Designing an antibody against a single-stranded DNA-binding protein

A proline sat in a loop of the target, with side chains from both antibody chains gathered around its ring. The target was the single-stranded DNA-binding protein of Amedibacterium intestinale, and the binder was an antibody Fv. All structures and binding changes here came from computer prediction, not measurement.

The target sequence: MNLSVFVGNVKEKPELMETPNGKFYAKVVISVERAFQNSEGITERDDIEFIFWNGLAKPFVDGVEKGSIVSVKARVQSRKYKNTKKETKLDYEFIVEKYSILVDKK

The starting antibody: VH: EVKLVESGGGLVQPGGSLSLSCAASGFDFSYFAMTWVRQPPGKALEWLALILSEPKGDTTEYSASVKGRFTISRDNSQSILYLQMNALRAEDSATYYCTRLANPEYLFLYWGQGTTLTVSS VL: DIQMTQSPASLSVSVGETVTITCRATKNIDDDLAWYQQKQGRSPQLLVYAADNLIDGVPSRFSGSGSGTQFSLRINSLQSEDFGNYYCQHNDDKRWTFGGGTKLEIK

In silico complex, binder last:
């Protein structure tokens, strides 16, 4: 089972991108508030990058601005690569499966 | 499907002017950088001008061969790319292609069919 | 600007043969090189990006290689639909230049 869910603020207006094979995507940093304060009484935030693929990318880009509040359901995907010293490095990507643009009810 | 259709080519005398247009469809035009590339008969391709996407301010760049004579512009509401060509010379005779770049790699991913300009006296 | 020198200018070969087209840049461009195919009467089409990555749908008989200043496009077991013009192009910066082209003809 591979599931993550986040709620946060879009840090910058996302840009619609395209792979050389014509697949649309967007890389979006969402600022997520921690559930606790640090030793100085400040609630810190985590900047987490998400990848929106294909049919999710354009509607999200069109529907958000800097500061928009969104929820995302994502899968975490590992990435292993060798650096120039032939050391294996492990990294992670958050691939969006579903999202909601949160709107105040009045 | 991405579709780019150039028009406005023709026969012009040296020193003359001509405006090319490219009608774009099948994608959200304002999100993509666009270029003009030309190909003289039997010769290689030459990049001429770039216009960036609306989010990047429609910023332009020109090759040295056309800077000062050609102006690239876009109408994002109508999805039309333009190339205004002034002070035309015989060496400007070519087929002119409208192209859409992939972002962020700026690869020449989609091309129109081309429109032909002939500059002769 | 970076200049691209492409060779040979033309090749006359038979179906089934293997060909190699080369491209040289005047400066190190890492792997920022693309290959385009242009069939007669048609606009160019992207075949290879980042020196060695094939666009989806391009037959596996095509392969790109190289880095730095020296690059190659290889076509194994040439087919009749492969004849036409081939261009390399650097995309290291926004002042793109193309190679002079290679015309691939049926012998």
């Amino acid at each position: 089972m591979n599931l993550s869910v986040f709620v946060g603020n879009v840090k910058e207006k996302p840009e619609l991108m395209e792979t050389p094979n014509g697949k649309f995507y967007a890389k979006v940093v969402i600022s997520v508030e921690r559930a606790f304060q640090n030793s100085e009484g400040i609630t810190e935030r985590d900047d987490i990058e998400f990848i929106f693929w294909n049919g999710l990318a354009k509607p999200f880009v069109d529907g958000v601005e800097k500061g928009s509040i969104v929820s995302v359901k994502a899968r975490v995907q590992s990435r292993k690569y060798k650096n120039t010293k032939k050391e294996t490095k492990l990294d992670y990507e958050f691939i969006v499966e579903k999202y909601s643009i949160l709107v105040d009810k009045k | 499907e991405v579709k780019l259709v150039e028009s406005g080519g023709g026969l012009v005398q040296p020193g003359g002017s001509l405006s090319l247009s490219c009608a774009a469809s099948g994608f959200d035009f304002s999100y993509f950088a666009m270029t003009w590339v030309r190909q003289p008969p039997g010769k290689a391709l030459e990049w001429l001008a770039l216009i960036l996407s609306e989010p990047k301010g429609d910023t332009t760049e020109y090759s040295a061969s056309v800077k000062g004579r050609f102006t690239i512009s876009r109408d994002n509401s109508q999805s039309i790319l333009y190339l205004q060509m002034n002070a035309l010379r015989a060496e400007d005779s070519a087929t002119y292609y409208c192209t859409r770049l992939a972002n962020p790699e700026y690869l020449f991913l989609y091309w129109g069919q081309g429109t032909t300009l002939t500059v002769s006296s | 600007d970076i200049q691209m020198t492409q060779s040979p200018a033309s090749l006359s070969v038979s179906v089934g043969e293997t060909v190699t087209i080369t491209c040289r840049a005047t400066k190190n461009i890492d792997d920022d090189l693309a290959w385009y195919q242009q069939k007669q009467g048609r606009s160019p089409q992207l075949l290879v990006y980042a020196a060695d990555n094939l666009i989806d749908g391009v037959p596996s008989r095509f392969s790109g290689s190289g880095s730095g200043t020296q690059f190659s496009l290889r076509i194994n077991s040439l087919q009749s639909e492969d004849f036409g013009n081939y261009y390399c192009q650097h995309n290291d910066d926004k002042r793109w230049t193309f190679g002079g082209g290679t015309k691939l003809e049926i012998k």

Counting sequentially along each chain, that proline was Pro20. Heavy Glu105, Leu107 and Leu109 lay against it, as did light Tyr49 and Ile55. Nearby, the target's Glu15 and Glu18 formed salt bridges with heavy Lys56 and Arg100, while heavy CDR-H1 reached Lys58 and Asp62 on a target helix. Residues labelled heavy or light are the antibody's, and all others are the target's. Each variant was made from the best design so far, the reference, and compared with it.

Light Ile55→Asn, in CDR-L2, was predicted to be severely damaging. The isoleucine had rested against Pro20, and the variant could not be placed reliably on the target. A proline ring offers mostly hydrocarbon, so a polar amide was probably a poor partner.

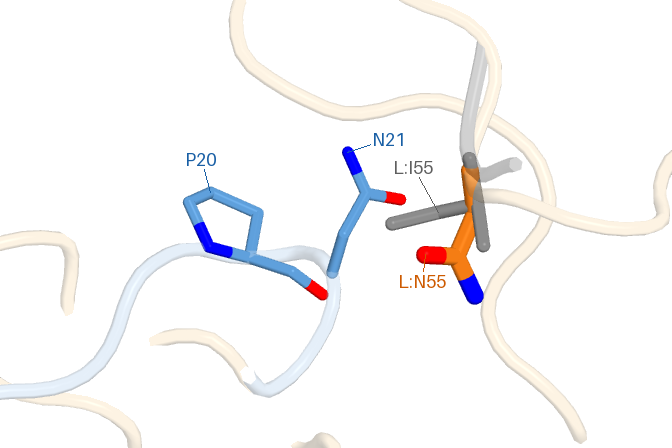
Light Ile55→Asn near Pro20 and Asn21, with the variant laid onto the earlier design's pose; in the close-ups, old side chains are gray, new ones orange and target residues blue. In every panel, a dashed line is a polar contact in that particular model; the description keeps to bonds found in a majority of the models.

Heavy Leu101→Arg with heavy Tyr110→Phe, both in CDR-H3, underperformed in silico. The leucine had grazed Glu18 and the tyrosine had hydrogen-bonded to it. Phenylalanine lacks the hydroxyl for that bond, but the variant's placement was uncertain, and neither change could be blamed alone.

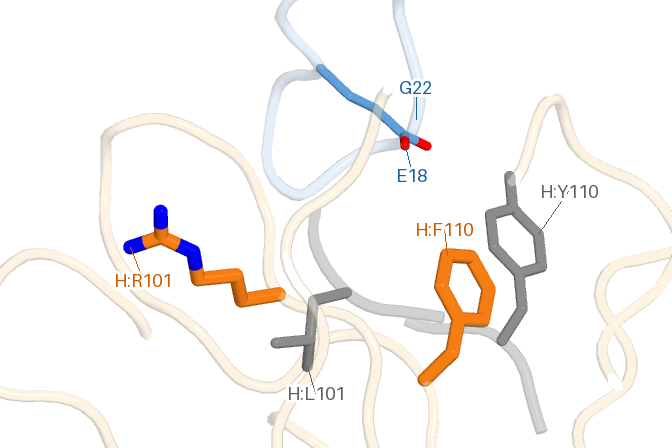
Heavy Leu101→Arg and Tyr110→Phe, with the target's Glu18 and Gly22.

At the same positions, heavy Leu101→Met with heavy Tyr110→Trp was predicted to be tolerated. Both new side chains only brushed Glu18. The tyrosine's hydrogen bond had gone at no evident cost, suggesting that it was dispensable. The starting design remained the reference.

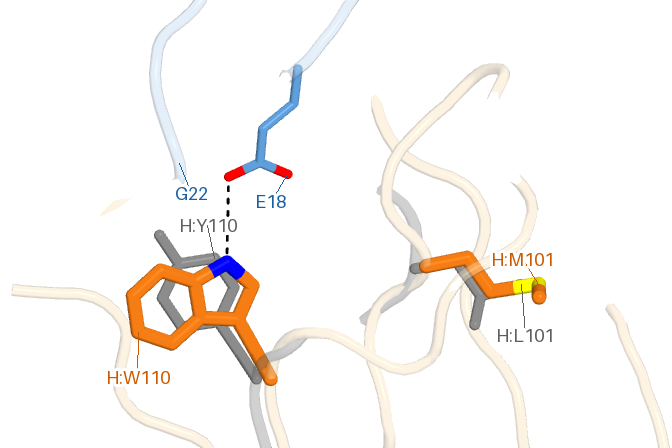
Heavy Leu101→Met and Tyr110→Trp, with the target's Glu18 and Gly22.

With heavy Lys56→Arg, in CDR-H2, the modelled interaction got stronger. Arginine kept the salt bridge to Glu15 and also lay against that residue, although heavy Glu105 lost touch with Pro20. The broad, flat guanidinium group probably supplied contact surface that lysine had not. This became the reference.

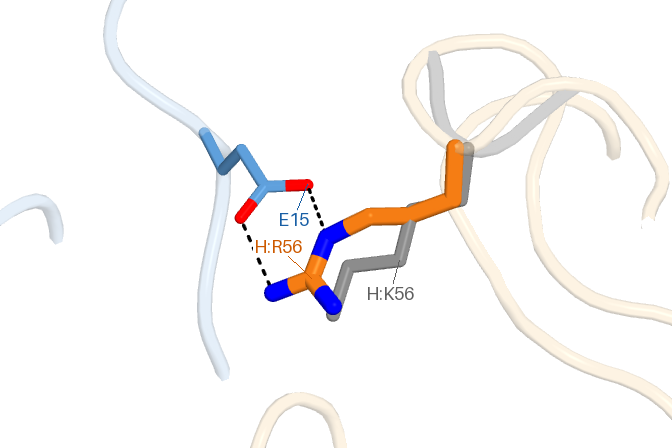
Heavy Lys56→Arg beside the target's Glu15.

Heavy Leu109→Lys with light Trp96→Phe ranked better, and both were carried forward. In CDR-H3, the leucine had touched Glu18 and Pro20. The lysine stayed against Pro20 and hydrogen-bonded to its backbone, a job suited to a hydrocarbon stem with a charged tip. Heavy Glu105 also returned to Pro20. Light position 96, in CDR-L3, had no lasting target contact before or after, so the lysine was the more visible explanation, though it was never tested alone.

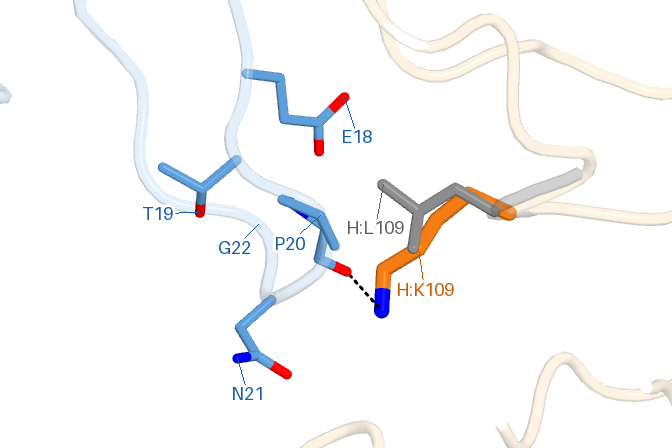
Heavy Leu109→Lys beside the target loop from Glu18 to Gly22.

Light Tyr49→Ala, a framework change, left the ranking about level and was not kept. Alanine still touched Pro20, and heavy Ala102 came to rest against Glu18. Apparently this side of the proline did not need an aromatic ring.

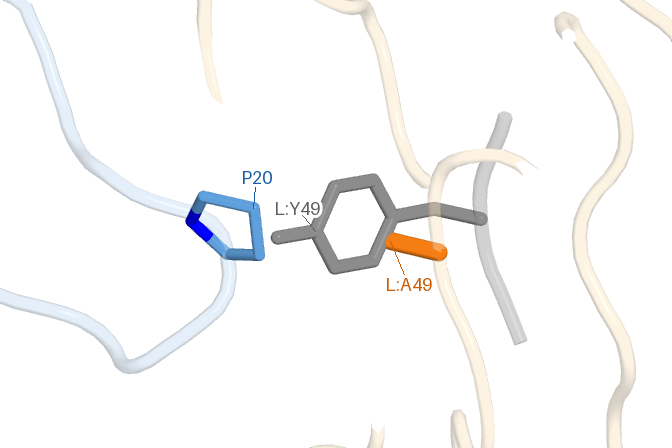
Light Tyr49→Ala beside the target's Pro20.

Heavy Asp28→Tyr with light Tyr49→Val ranked worse. Valine maintained the contact with Pro20. In CDR-H1, the new tyrosine lay against Phe24 and Lys58 but could not reproduce the aspartate's salt bridge to Lys58. Heavy Tyr110 settled against Glu18, and heavy Glu105 left Pro20. Since light position 49 had accepted alanine, the lost charge pair was the likelier cause, though not a proven one.

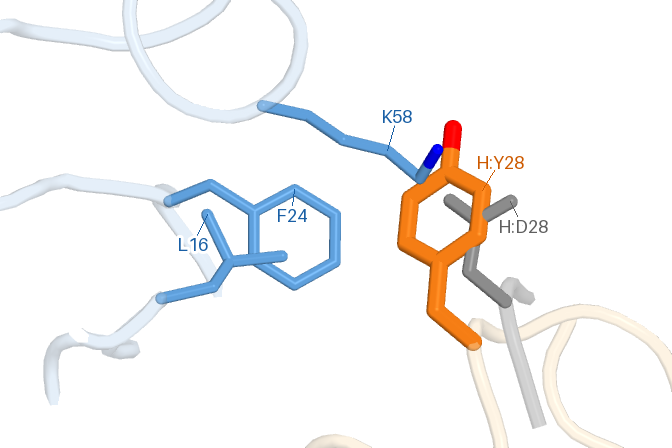
Heavy Asp28→Tyr, with the target's Leu16, Phe24 and Lys58.

Heavy Arg100→Thr, in CDR-H3, made the modelled interaction much weaker. The salt bridge to Glu18 disappeared, and the short, neutral threonine found no steady partner. New contacts from heavy Asp28, Asn103 and Tyr110 did not compensate. Glu18 appeared to need a positive charge with enough reach.

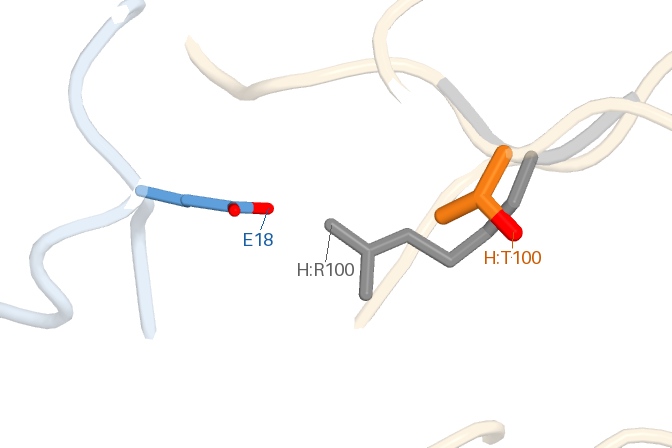
Heavy Arg100→Thr near the target's Glu18.

Heavy Ser53→Asp, in CDR-H2, underperformed by a wide margin in silico. Serine had only skimmed Glu15, whereas aspartate put a negative charge right beside it. Repulsion between the carboxylates probably outweighed the contacts gained elsewhere, including a hydrogen bond from heavy Asn103 to Glu15.

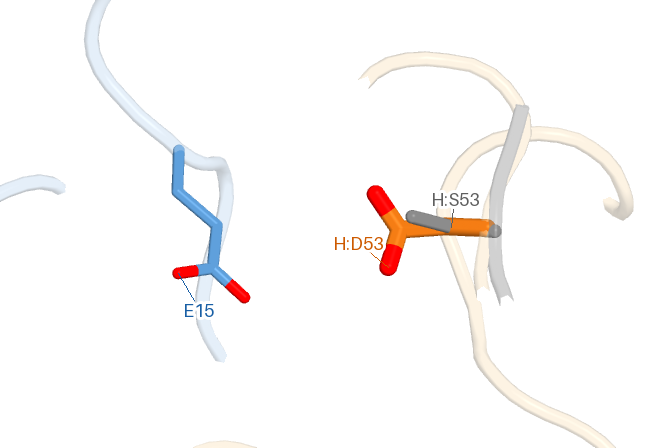
Heavy Ser53→Asp beside the target's Glu15.

In the same loop, heavy Pro55→Ile was predicted to be advantageous. The proline had made no consistent contact, while isoleucine reached Lys13 and Glu15. Both carry methylene groups behind their charged ends, which plausibly gave it a nonpolar surface to lean on. This variant became the reference.

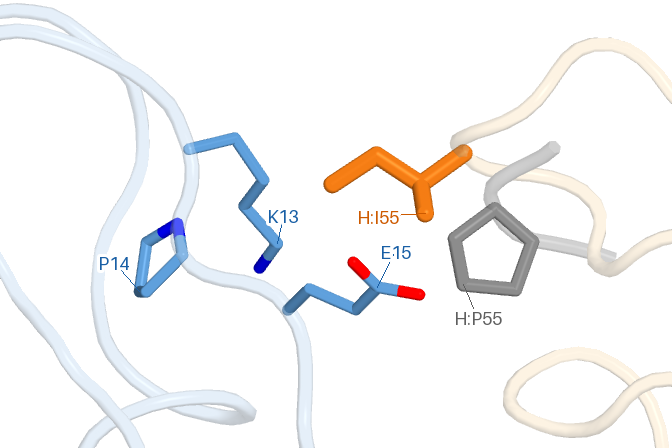
Heavy Pro55→Ile, with the target's Lys13, Pro14 and Glu15.

Heavy Ala102→Val, in CDR-H3, made little difference to predicted binding. Both residues rested against Glu18, so the extra methyl groups seemed to fit without adding anything. Alanine stayed.

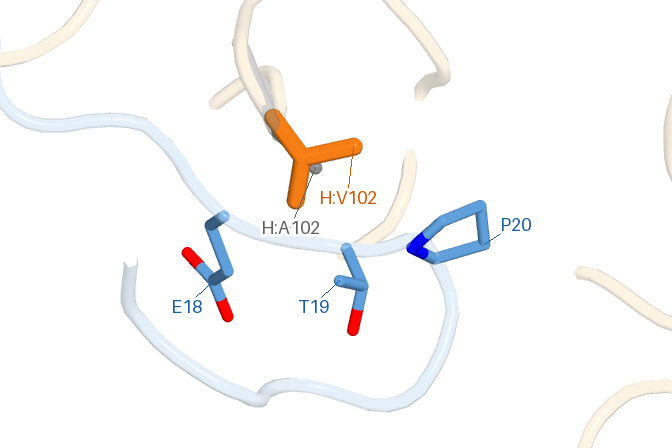
Heavy Ala102→Val, with the target's Glu18, Thr19 and Pro20.

Heavy Arg56→Tyr ranked about the same as the reference, which kept its arginine. Tyrosine still lay against Glu15 but traded the salt bridge for a hydrogen bond. Taken with the earlier lysine, this suggested that a flat group with a hydrogen-bond donor mattered more here than charge itself.

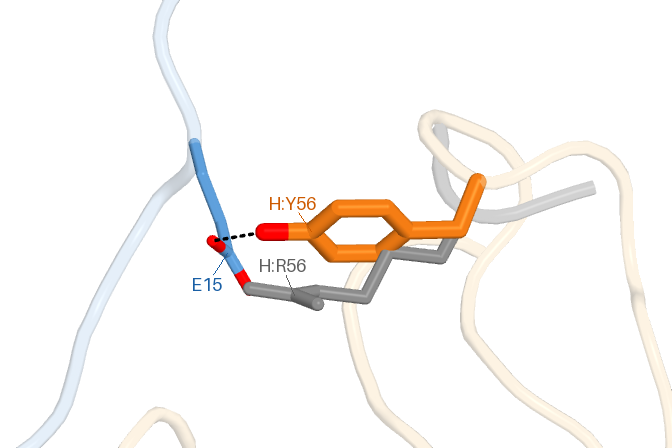
Heavy Arg56→Tyr beside the target's Glu15.

Heavy Phe32→Thr with light Tyr49→Glu ranked far worse. The phenylalanine, in CDR-H1, had met Phe24, and the tyrosine had met Pro20, but the variant yielded no trustworthy arrangement on the target. Losing the aromatic pairing, putting a charge beside the proline, or both could have been responsible.

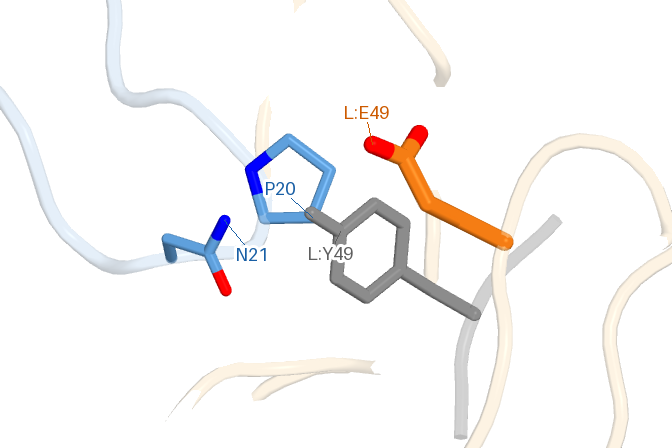
Light Tyr49→Glu, with the target's Pro20 and Asn21.

Heavy Ser53→Asn with heavy Tyr110→Leu outperformed the reference in silico and replaced it. Asparagine turned a glancing contact with Glu15 into a hydrogen bond, while leucine gave up the tyrosine's bond to Glu18 and made no stable contact. Asparagine is close to aspartate in size, but it is neutral and can donate to a carboxylate, which would explain their opposite results. The gain still belonged to the pair.

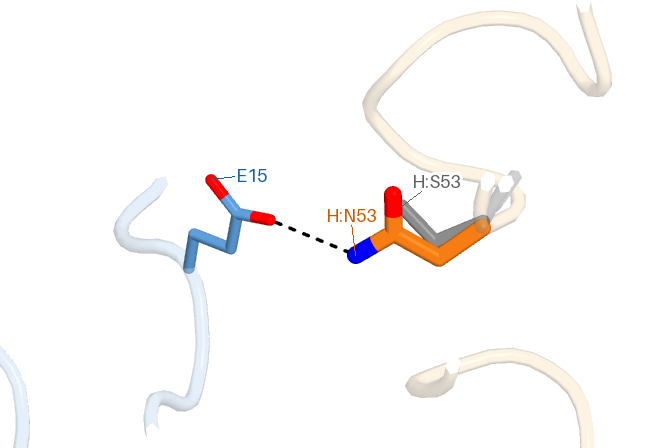
Heavy Ser53→Asn beside the target's Glu15.

Heavy Ile55→Val with heavy Glu105→Leu was predicted to be tolerated, and neither was retained. The shorter valine held on to Lys13 but lost Glu15. Leucine only just reached Pro20, where the glutamate had rested, and heavy Lys109 no longer lay against the ring. The contacts did not explain why these losses cost so little.

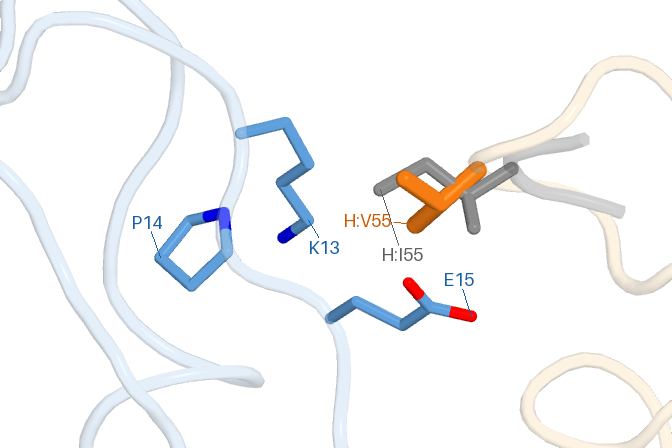
Heavy Ile55→Val, with the target's Lys13, Pro14 and Glu15.

Light Tyr49→Ser with light Asp56→Glu left the modelled interaction essentially unchanged, so the reference stood. Serine still touched Pro20. In CDR-L2, glutamate lost the aspartate's side-chain hydrogen bond to Asn21 but stayed against that residue and kept the backbone hydrogen bond, which perhaps sufficed.

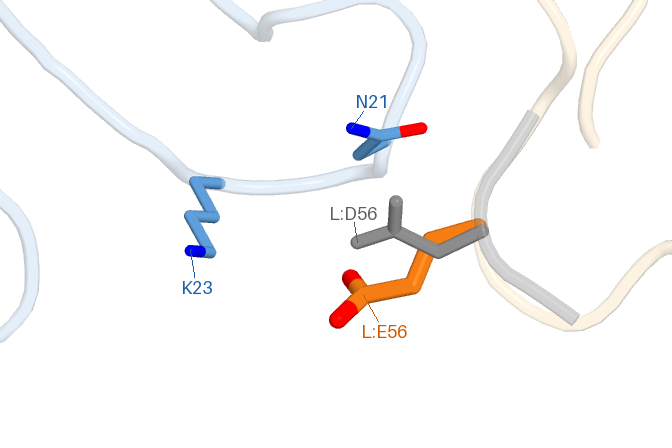
Light Asp56→Glu, with the target's Asn21 and Lys23.

Heavy Tyr31→Gln with heavy Leu101→Tyr was predicted to be highly damaging. In CDR-H1, glutamine preserved the hydrogen bond to Asp62 but lost the ring's contacts with Leu16, Lys58 and Val61. At heavy position 101, a faint contact with Glu18 vanished. The missing aromatic surface seemed the main loss, although the bulkier residue in CDR-H3 may have contributed.

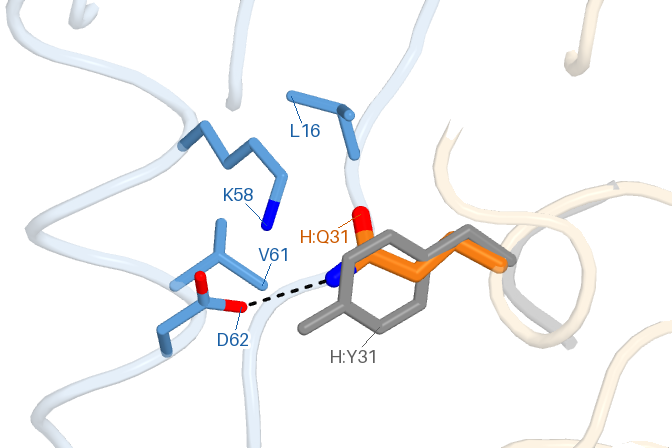
Heavy Tyr31→Gln, with the target's Leu16, Lys58, Val61 and Asp62.

Heavy Ala102→Thr performed on a par with the reference in silico and was not adopted. Threonine rested against Glu18, as alanine and valine had. Heavy Asn103 gained contacts with Met17 and the backbone of Leu16, while heavy Lys109 slipped off the Pro20 ring. The position seemed indifferent among these small side chains.

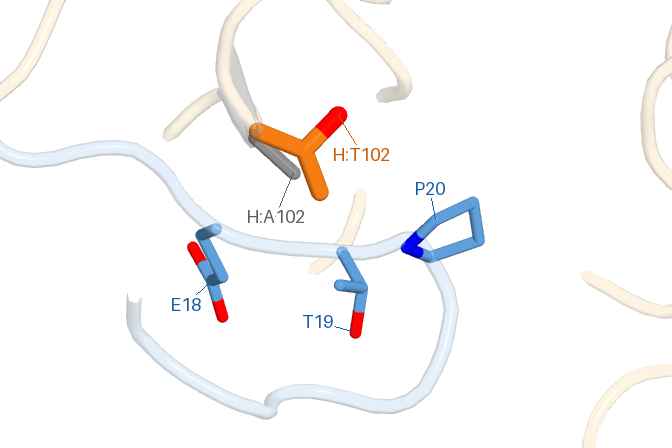
Heavy Ala102→Thr, with the target's Glu18, Thr19 and Pro20.

The best design overall carried heavy Ser53→Asn, Pro55→Ile, Lys56→Arg, Leu109→Lys and Tyr110→Leu, together with light Trp96→Phe. It ranked far better than the start, and its interface was predicted with confidence.

The final antibody: VH: EVKLVESGGGLVQPGGSLSLSCAASGFDFSYFAMTWVRQPPGKALEWLALILNEIRGDTTEYSASVKGRFTISRDNSQSILYLQMNALRAEDSATYYCTRLANPEYLFKLWGQGTTLTVSS VL: DIQMTQSPASLSVSVGETVTITCRATKNIDDDLAWYQQKQGRSPQLLVYAADNLIDGVPSRFSGSGSGTQFSLRINSLQSEDFGNYYCQHNDDKRFTFGGGTKLEIK

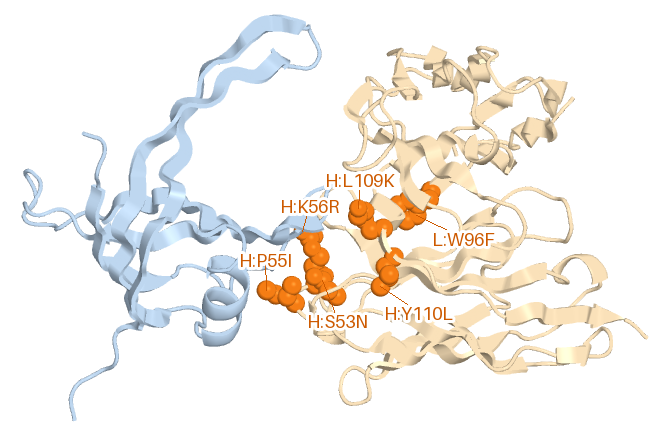
The final complex, with the target in pale blue, the antibody in pale orange and the side chains that differ from the start as orange spheres.

So what did this target want? At its two glutamates, the predictions favored complementary partners. Glu18 was served by a long positive side chain at heavy 100, alongside a backbone hydrogen bond from heavy Asn103. Around Glu15, they favored a neutral donor at heavy 53, a branched hydrophobic residue at heavy 55 that also reached Lys13, and arginine or tyrosine at heavy 56.

At Pro20, they favored hydrophobic contact from light 55 and, with less certainty, a lysine at heavy 109 bonding to the backbone. Toward the helix and Phe24, paired changes pointed to keeping an acid at heavy 28 and aromatic rings at heavy 31 and 32. Heavy 102 and 110 had some latitude, and light 49 accepted alanine or serine. Above all, the predictions argued against an acid at heavy 53 beside Glu15, a polar amide at light 55 against Pro20, and giving up the salt bridge to Glu18.